Reading mutations in a nanobody against a PqqD family protein

The target, a PqqD family protein from Bacillota: MEKQAQDTKHNFALYVPEIKQENWEEKDGKVIIHIKVTDPVKKFLAWMVKRTPETKLELDERCSTVWKYIDGKRTVYDIAKLMAETYKENVDGELYRLVTYLKYISKRGWIRFKEYDKEVEI

The starting nanobody: QWQLVESGGGLVQAGGSLRLSCTASGFTGTILAMGWYRQTAGNEREWVAFINSDGSTYYADSVKGRFTISRDNAKNTVYLQMNSLKPEDTAVYYCAALAIKNSLLNIWGQGTPVTVSS

The site has two parts. A target strand from Lys56 to Leu59, followed by Asp60 and Arg62, meets the binder's CDR3 loop. A helical surface bearing target Gly93, Tyr96, Arg97, Thr100, Tyr101 and Tyr104 meets all three CDRs and some framework. Numbering is sequential along each chain, without an antibody scheme. All structures and outcomes here are computed, not measured by experiment.

Each variant mutates the running best binder, initially the starting nanobody, and only improvements carry forward.

Problem: Binder Ser103 in CDR3 grazes target Leu57 and Glu58. Before S103V goes on the order sheet, is it predicted to hurt binding?

Solution: Yes, predicted binding suffers. The variant cannot be placed reliably on the target; a branched side chain may be awkward beside the strand.

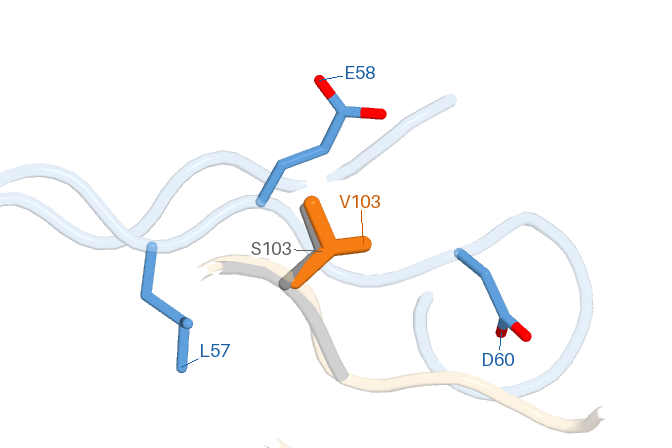
S103V, with the old side chain gray, the new one orange, and target Leu57, Glu58 and Asp60 blue. Only one of the repeated predictions is pictured each time, with dashes for its possible hydrogen bonds; the text goes by what most predictions agree on, which may be fewer bonds.

Problem: Binder Leu32 in CDR1 rests against target Tyr104. Indicate whether L32I raises, lowers or preserves predicted binding.

Solution: It lowers it, and the modelled complex is uncertain. These residues are isomers, so shape probably matters here beyond hydrophobicity.

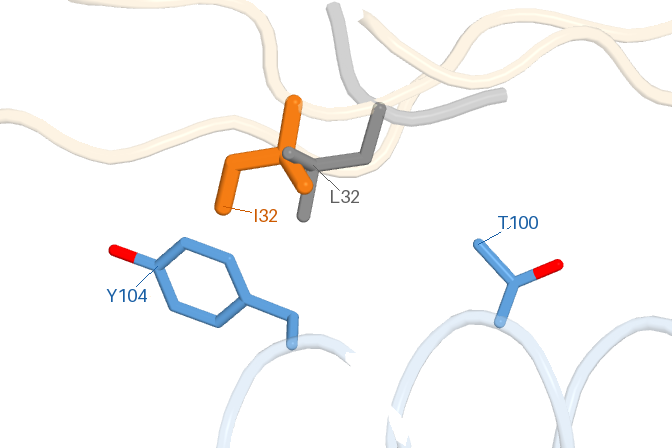
L32I beside target Thr100 and Tyr104.

Problem: Binder Tyr58 in CDR2 touches target Tyr96. Binder Leu104 in CDR3 forms backbone hydrogen bonds with target Glu58 and Asp60 and nestles among Leu59, Tyr101 and Tyr104. Choose a label for Y58F/L104Y: beneficial, detrimental or neutral.

Solution: Strongly detrimental, by prediction. No dependable structure emerges, and this pair alone cannot apportion the blame.

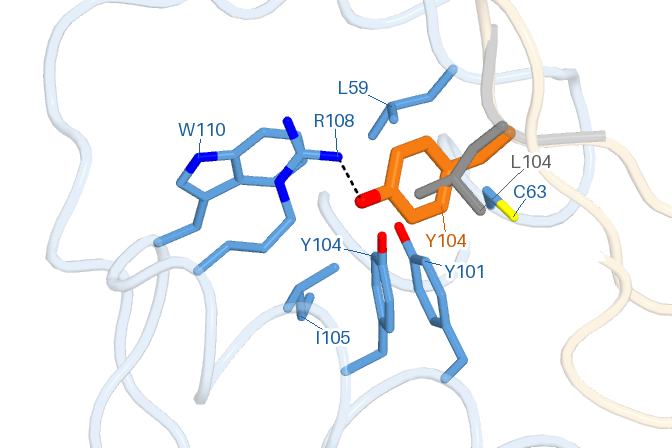
L104Y among target Leu59, Tyr101 and Tyr104.

Problem: Binder Ile100 in CDR3 contacts target Leu57 and Tyr104. Could you tell me whether I100M loses or gains affinity?

Solution: It loses predicted affinity. Its placement is unresolved, but methionine may be too long and flexible for this spot.

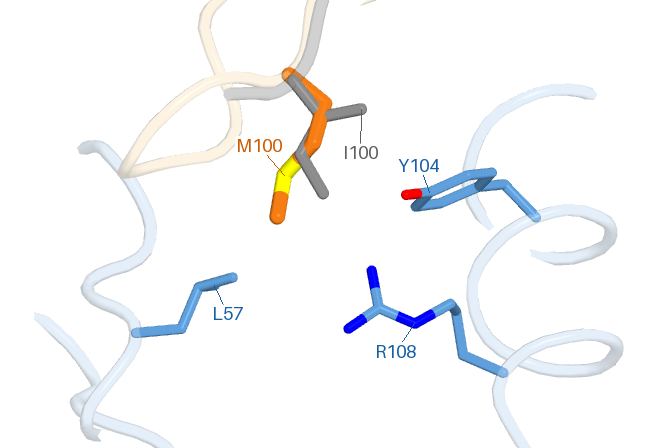
I100M near target Leu57, Tyr104 and Arg108.

Problem: Binder Tyr58 meets target Tyr96, while binder Leu104 sits between strand and helix. What would you expect from Y58P/L104Y?

Solution: Expect much weaker binding, with no trustworthy arrangement of the chains. Proline could distort the backbone and tyrosine could crowd its neighbours, but the effects are entangled.

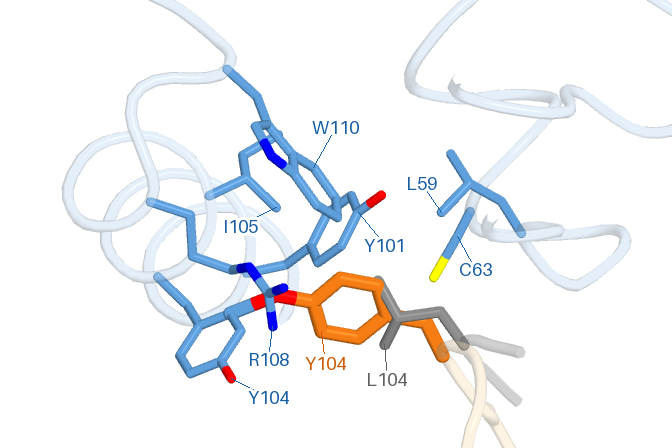
L104Y with target Leu59, Cys63 and Tyr101.

Problem: Binder Leu104 lies against target Leu59, Tyr101 and Tyr104. Before I order L104Y alone, tell me: does it hurt?

Solution: Yes, predicted binding suffers. The contacts are uncertain, though a bulky phenol probably fits this hollow poorly. Both double mutants fare worse, suggesting that their position 58 mutations add a cost.

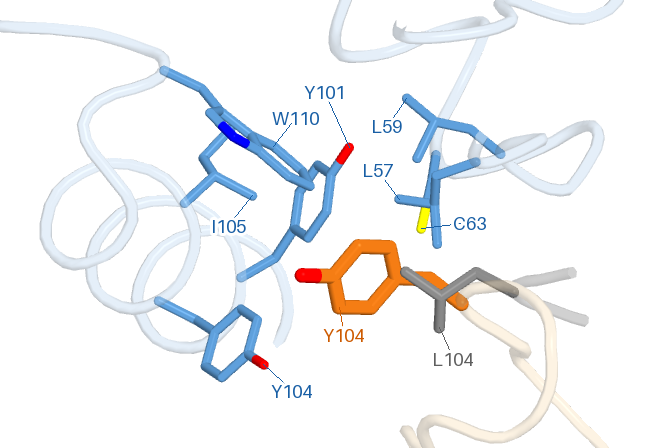
L104Y amid target Leu57, Leu59, Tyr101 and Tyr104.

Problem: In CDR2, binder Phe50 leans on target Tyr96 and Arg97, and binder Asn52 skims target Thr100. Does F50R/N52Y raise, lower or preserve binding?

Solution: It sharply lowers predicted binding, leaving no credible complex. Charge repulsion from target Arg97, added bulk at binder position 52, or both could be responsible.

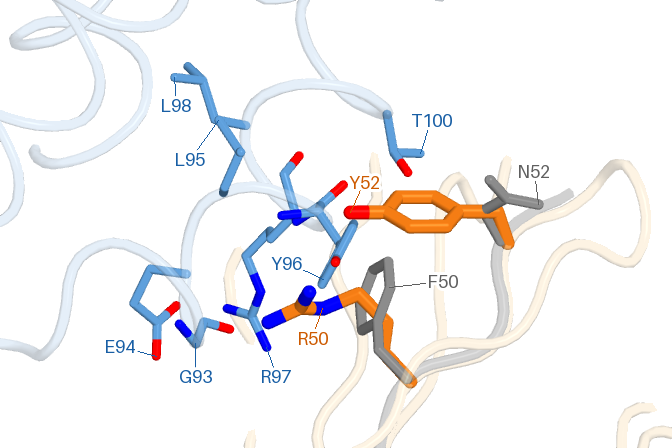
F50R/N52Y laid onto the earlier design's pose, near target Tyr96, Arg97 and Thr100.

Problem: Binder Ile100 bridges target Leu57 and Tyr104. Is I100V beneficial, detrimental or neutral?

Solution: Beneficial in the prediction, so I100V enters the running best. Valine keeps the target Tyr104 contact and gives up Leu57. Taken with methionine, this suggests a preference for a compact side chain, though the contacts alone do not explain the gain.

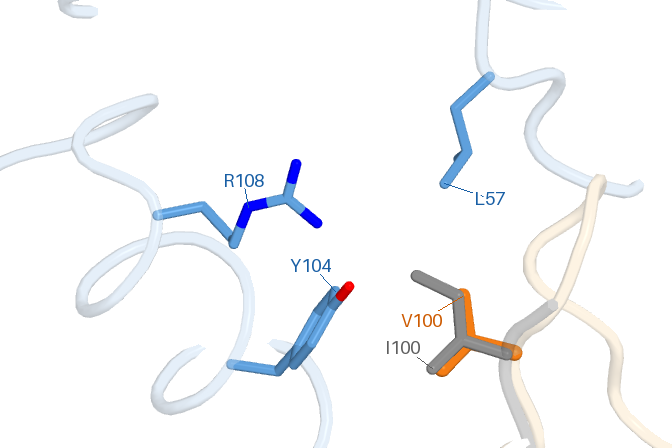
I100V beside target Leu57 and Tyr104.

Problem: Binder Leu104 now touches target Cys63 as well as Leu59, Tyr101 and Tyr104. Please tell me whether L104K loses or gains affinity.

Solution: It loses a great deal of predicted affinity and finds no convincing placement. Burying a charge among largely nonpolar side chains is probably expensive.

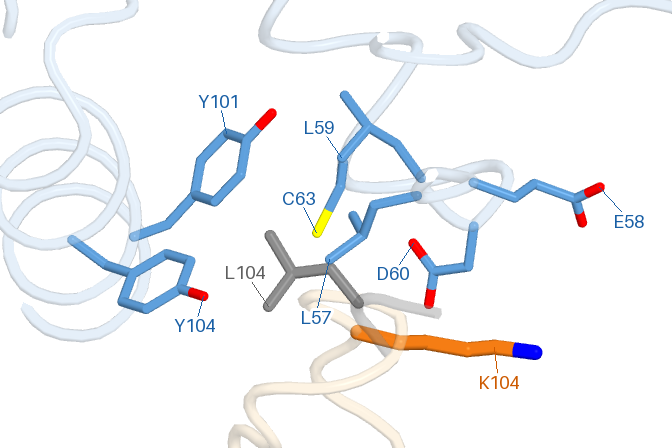
L104K overlaid on the earlier pose, among target Leu59, Cys63, Tyr101 and Tyr104.

Problem: Binder Asn106 in CDR3 hydrogen-bonds to target Asp60 through both backbone and side chain, and touches Arg62. What would you expect from N106V?

Solution: Expect far weaker binding. The structure is uncertain, but valine's side chain cannot donate a hydrogen bond, which likely contributes.

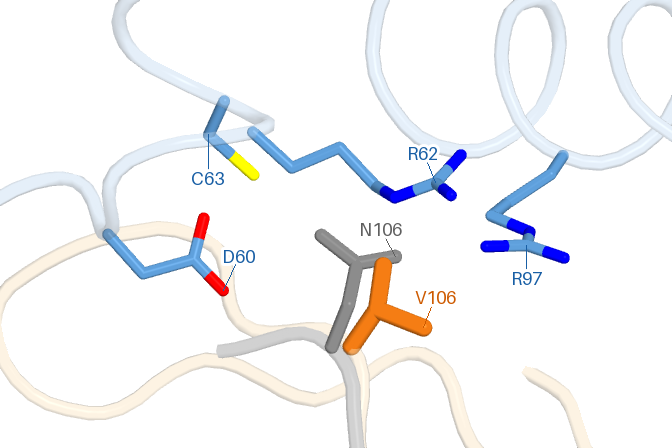
N106V superimposed on the earlier pose, near target Asp60 and Arg62.

Problem: Binder Asn106 holds target Asp60 twice, alongside Arg62. Before N106W is ordered, would it hurt binding?

Solution: Yes, modelled binding suffers. Tryptophan keeps the backbone bond and spreads over target Arg62, Cys63, Val66, Arg97, Leu98 and Tyr101. That extra surface apparently fails to repay the lost side-chain hydrogen bond.

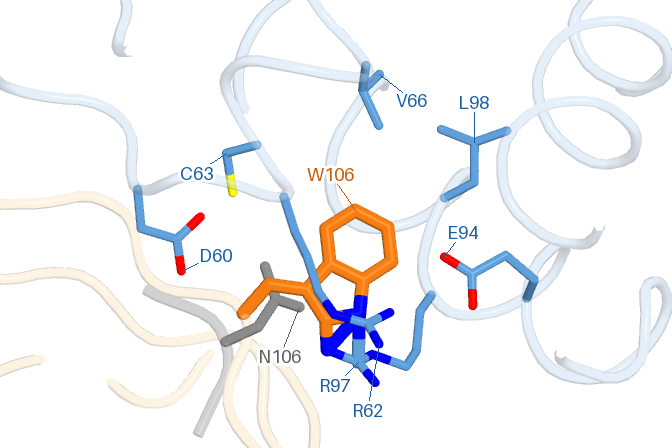
N106W with target Asp60, Arg62, Val66 and Arg97.

Problem: The amide of binder Asn106 bonds to target Asp60, next to Arg62. Indicate whether N106D raises, lowers or preserves binding.

Solution: It lowers predicted binding. Aspartate retains the backbone bond and forms salt bridges with target Arg62 and Arg97. However, it replaces a hydrogen-bond donor with a negative charge beside Asp60, which probably outweighs them.

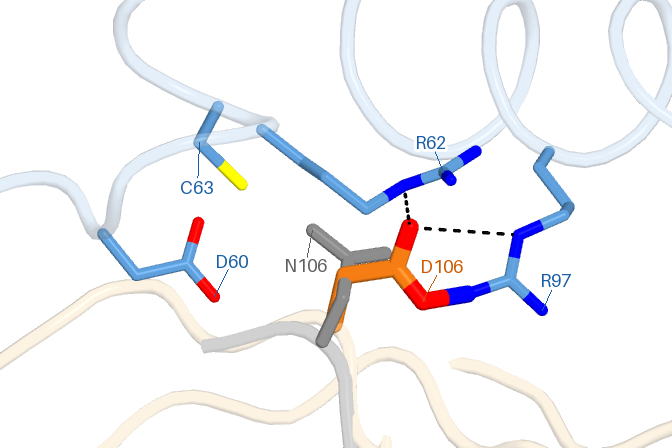
N106D near target Asp60, Arg62 and Arg97.

Problem: Binder Ser103 only brushes target Leu57 and Glu58. Choose a label for S103T: beneficial, detrimental or neutral.

Solution: Detrimental, as computed. Threonine makes fuller contact with target Glu58, so contacts do not explain the loss. Like valine, it branches close to the backbone, which may strain the loop.

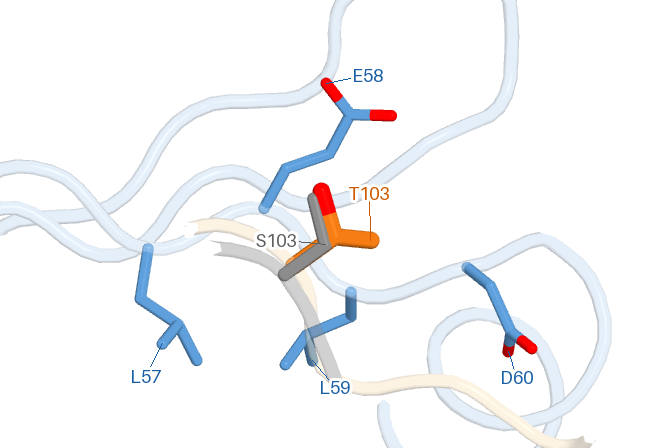
S103T along target Leu57, Glu58 and Leu59.

Problem: Binder Asn52 scarcely reaches target Thr100. Could you say whether N52Y loses or gains affinity relative to the running best?

Solution: It loses predicted affinity heavily, and the complex is poorly defined. The ring may simply lack room. This mutation could account for the F50R/N52Y result, though F50R remains untested alone.

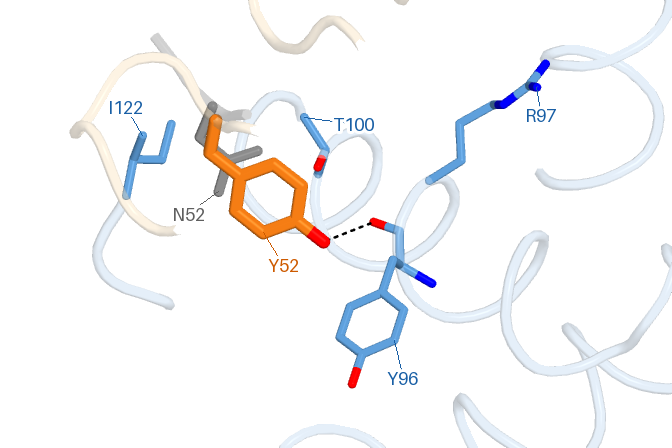
N52Y near target Tyr96, Arg97 and Thr100.

Problem: Binder Ala33 in CDR1 makes only glancing contact with target Thr100 in the running best. What would you expect from A33L?

Solution: Expect stronger binding; A33L joins I100V in the running best. Leucine reaches target Arg97 and Thr100, probably filling space that alanine leaves empty. Binder Phe50 also trades target Tyr96 for Gly93.

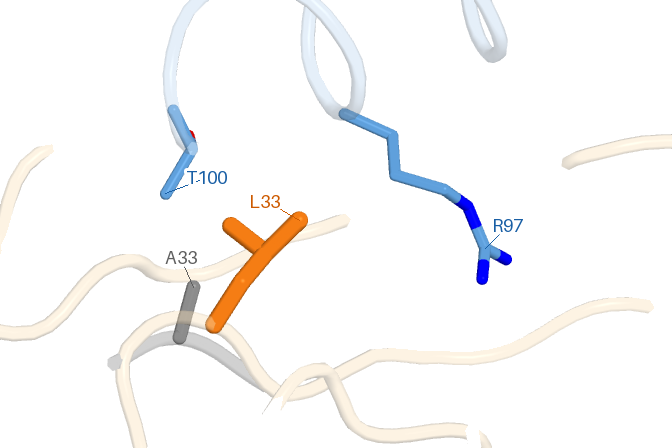
A33L beside target Arg97 and Thr100.

Problem: Binder Tyr58 rests on target Tyr96. Before I put Y58M on the order sheet, does it hurt?

Solution: Yes, predicted binding suffers badly. Methionine touches target Asp92 and Tyr96, and Tyr96 gains binder Leu33 and Phe50 as neighbours while losing binder Trp47. These shifts do not readily explain so large a drop.

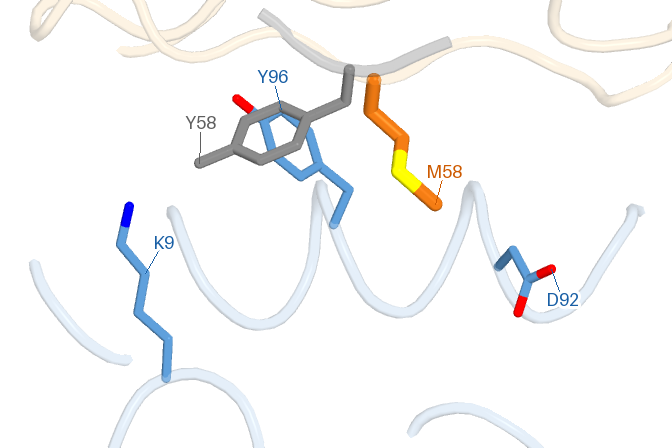
Y58M near target Lys9, Asp92 and Tyr96.

Problem: Binder Leu33 contacts target Arg97 and Thr100, and binder Phe50 covers target Gly93 and Arg97. Does L33E/F50V raise, lower or preserve binding?

Solution: It greatly lowers predicted binding. Glutamate forms a salt bridge with target Arg97 and a hydrogen bond to Thr100, while valine touches Tyr96. Some contacts appear elsewhere, but two hydrogen bonds vanish: binder Tyr37 to target Arg97, and binder Asn106 to target Asp60. Those losses and reduced hydrophobic bulk may dominate, though neither mutation is isolated.

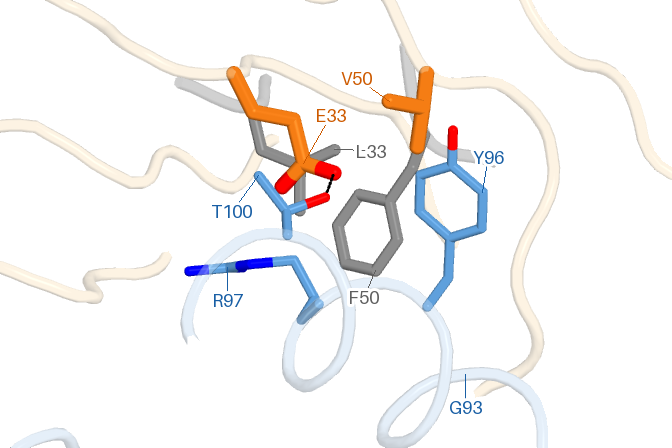
L33E/F50V facing target Gly93, Tyr96, Arg97 and Thr100.

Problem: Binder Phe50 meets target Gly93 and Arg97, and binder Leu98 in CDR3 meets target Thr100 and Tyr101. Is F50I/L98Y beneficial, detrimental or neutral?

Solution: Severely detrimental in the prediction, with no reliable geometry to inspect. Removing one ring may leave a gap, and adding another may crowd the helix; either could be the cause.

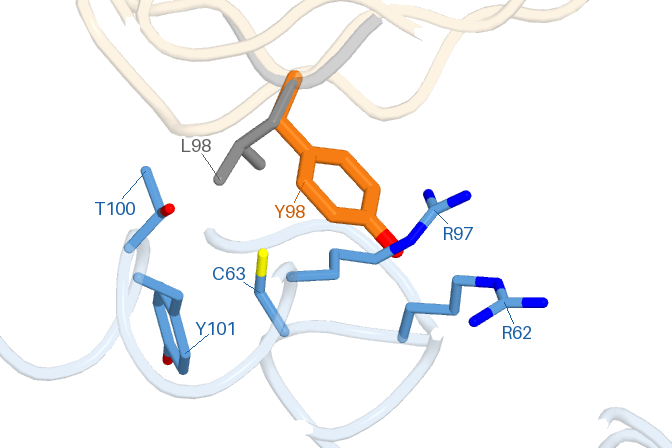
L98Y laid onto the earlier pose, near target Arg97, Thr100 and Tyr101.

Problem: Binder Tyr58 contacts target Tyr96, and binder Leu105 in CDR3 grazes target Asp60. Please tell me whether Y58K/L105S loses or gains affinity.

Solution: It gains predicted affinity, and both mutations enter the running best. Lysine keeps the target Tyr96 contact, and serine settles against Asp60. Binder Leu33 and Phe50 now touch target Tyr96, and binder Asn52 hydrogen-bonds to it. Binder Trp47 and Leu98 lose target Tyr96 and Thr100, respectively. A small polar neighbour may suit Asp60, and lysine may complement nearby target Asp92, but neither mutation can claim the credit alone.

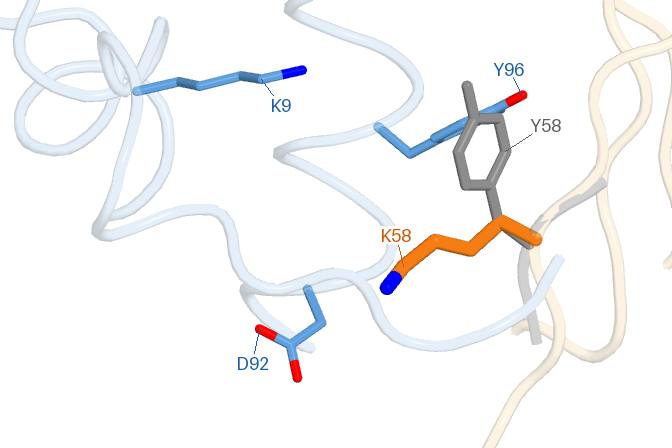
Y58K near target Lys9, Asp92 and Tyr96.

The overall best design carries A33L/Y58K/I100V/L105S. Its interface is modelled with confidence, and its predicted binding is far better than that of the starting nanobody.

Its sequence: QWQLVESGGGLVQAGGSLRLSCTASGFTGTILLMGWYRQTAGNEREWVAFINSDGSTKYADSVKGRFTISRDNAKNTVYLQMNSLKPEDTAVYYCAALAVKNSLSNIWGQGTPVTVSS

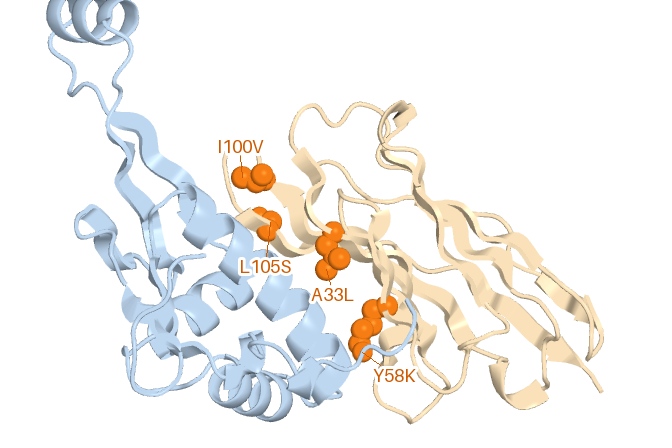
The whole final complex, with the target pale blue, the binder pale orange and side chains that differ from the start as orange spheres.

Along the target strand, the predictions favor a CDR3 anchored by two residues. Binder Leu104 pairs its backbone with target Glu58 and Asp60 and fills a hydrophobic hollow, where tyrosine and especially lysine fare worse. Binder Asn106 supplies an amide to target Asp60, and neither extra surface nor salt bridges make up for it. Nearby, the predictions favor small binder residues: Val100, unbranched Ser103 and, tested only together with Lys58, Ser105.

Along the helix, they favor leucine at binder positions 32 and 33, against target Tyr104 and Arg97 respectively, and a modest polar residue at 52, where asparagine bonds to target Tyr96. Binder Phe50 and Leu98 seem worth keeping, although they are changed only in double mutants. Framework Tyr37 and Trp47 add hydrogen bonds to target Arg97 and Asn90. Binder position 58 touches target Tyr96 but follows no simple rule. The predictions argue against methionine at 58 or 100, a bulky ring at 52, and assuming that more contacts make a better design.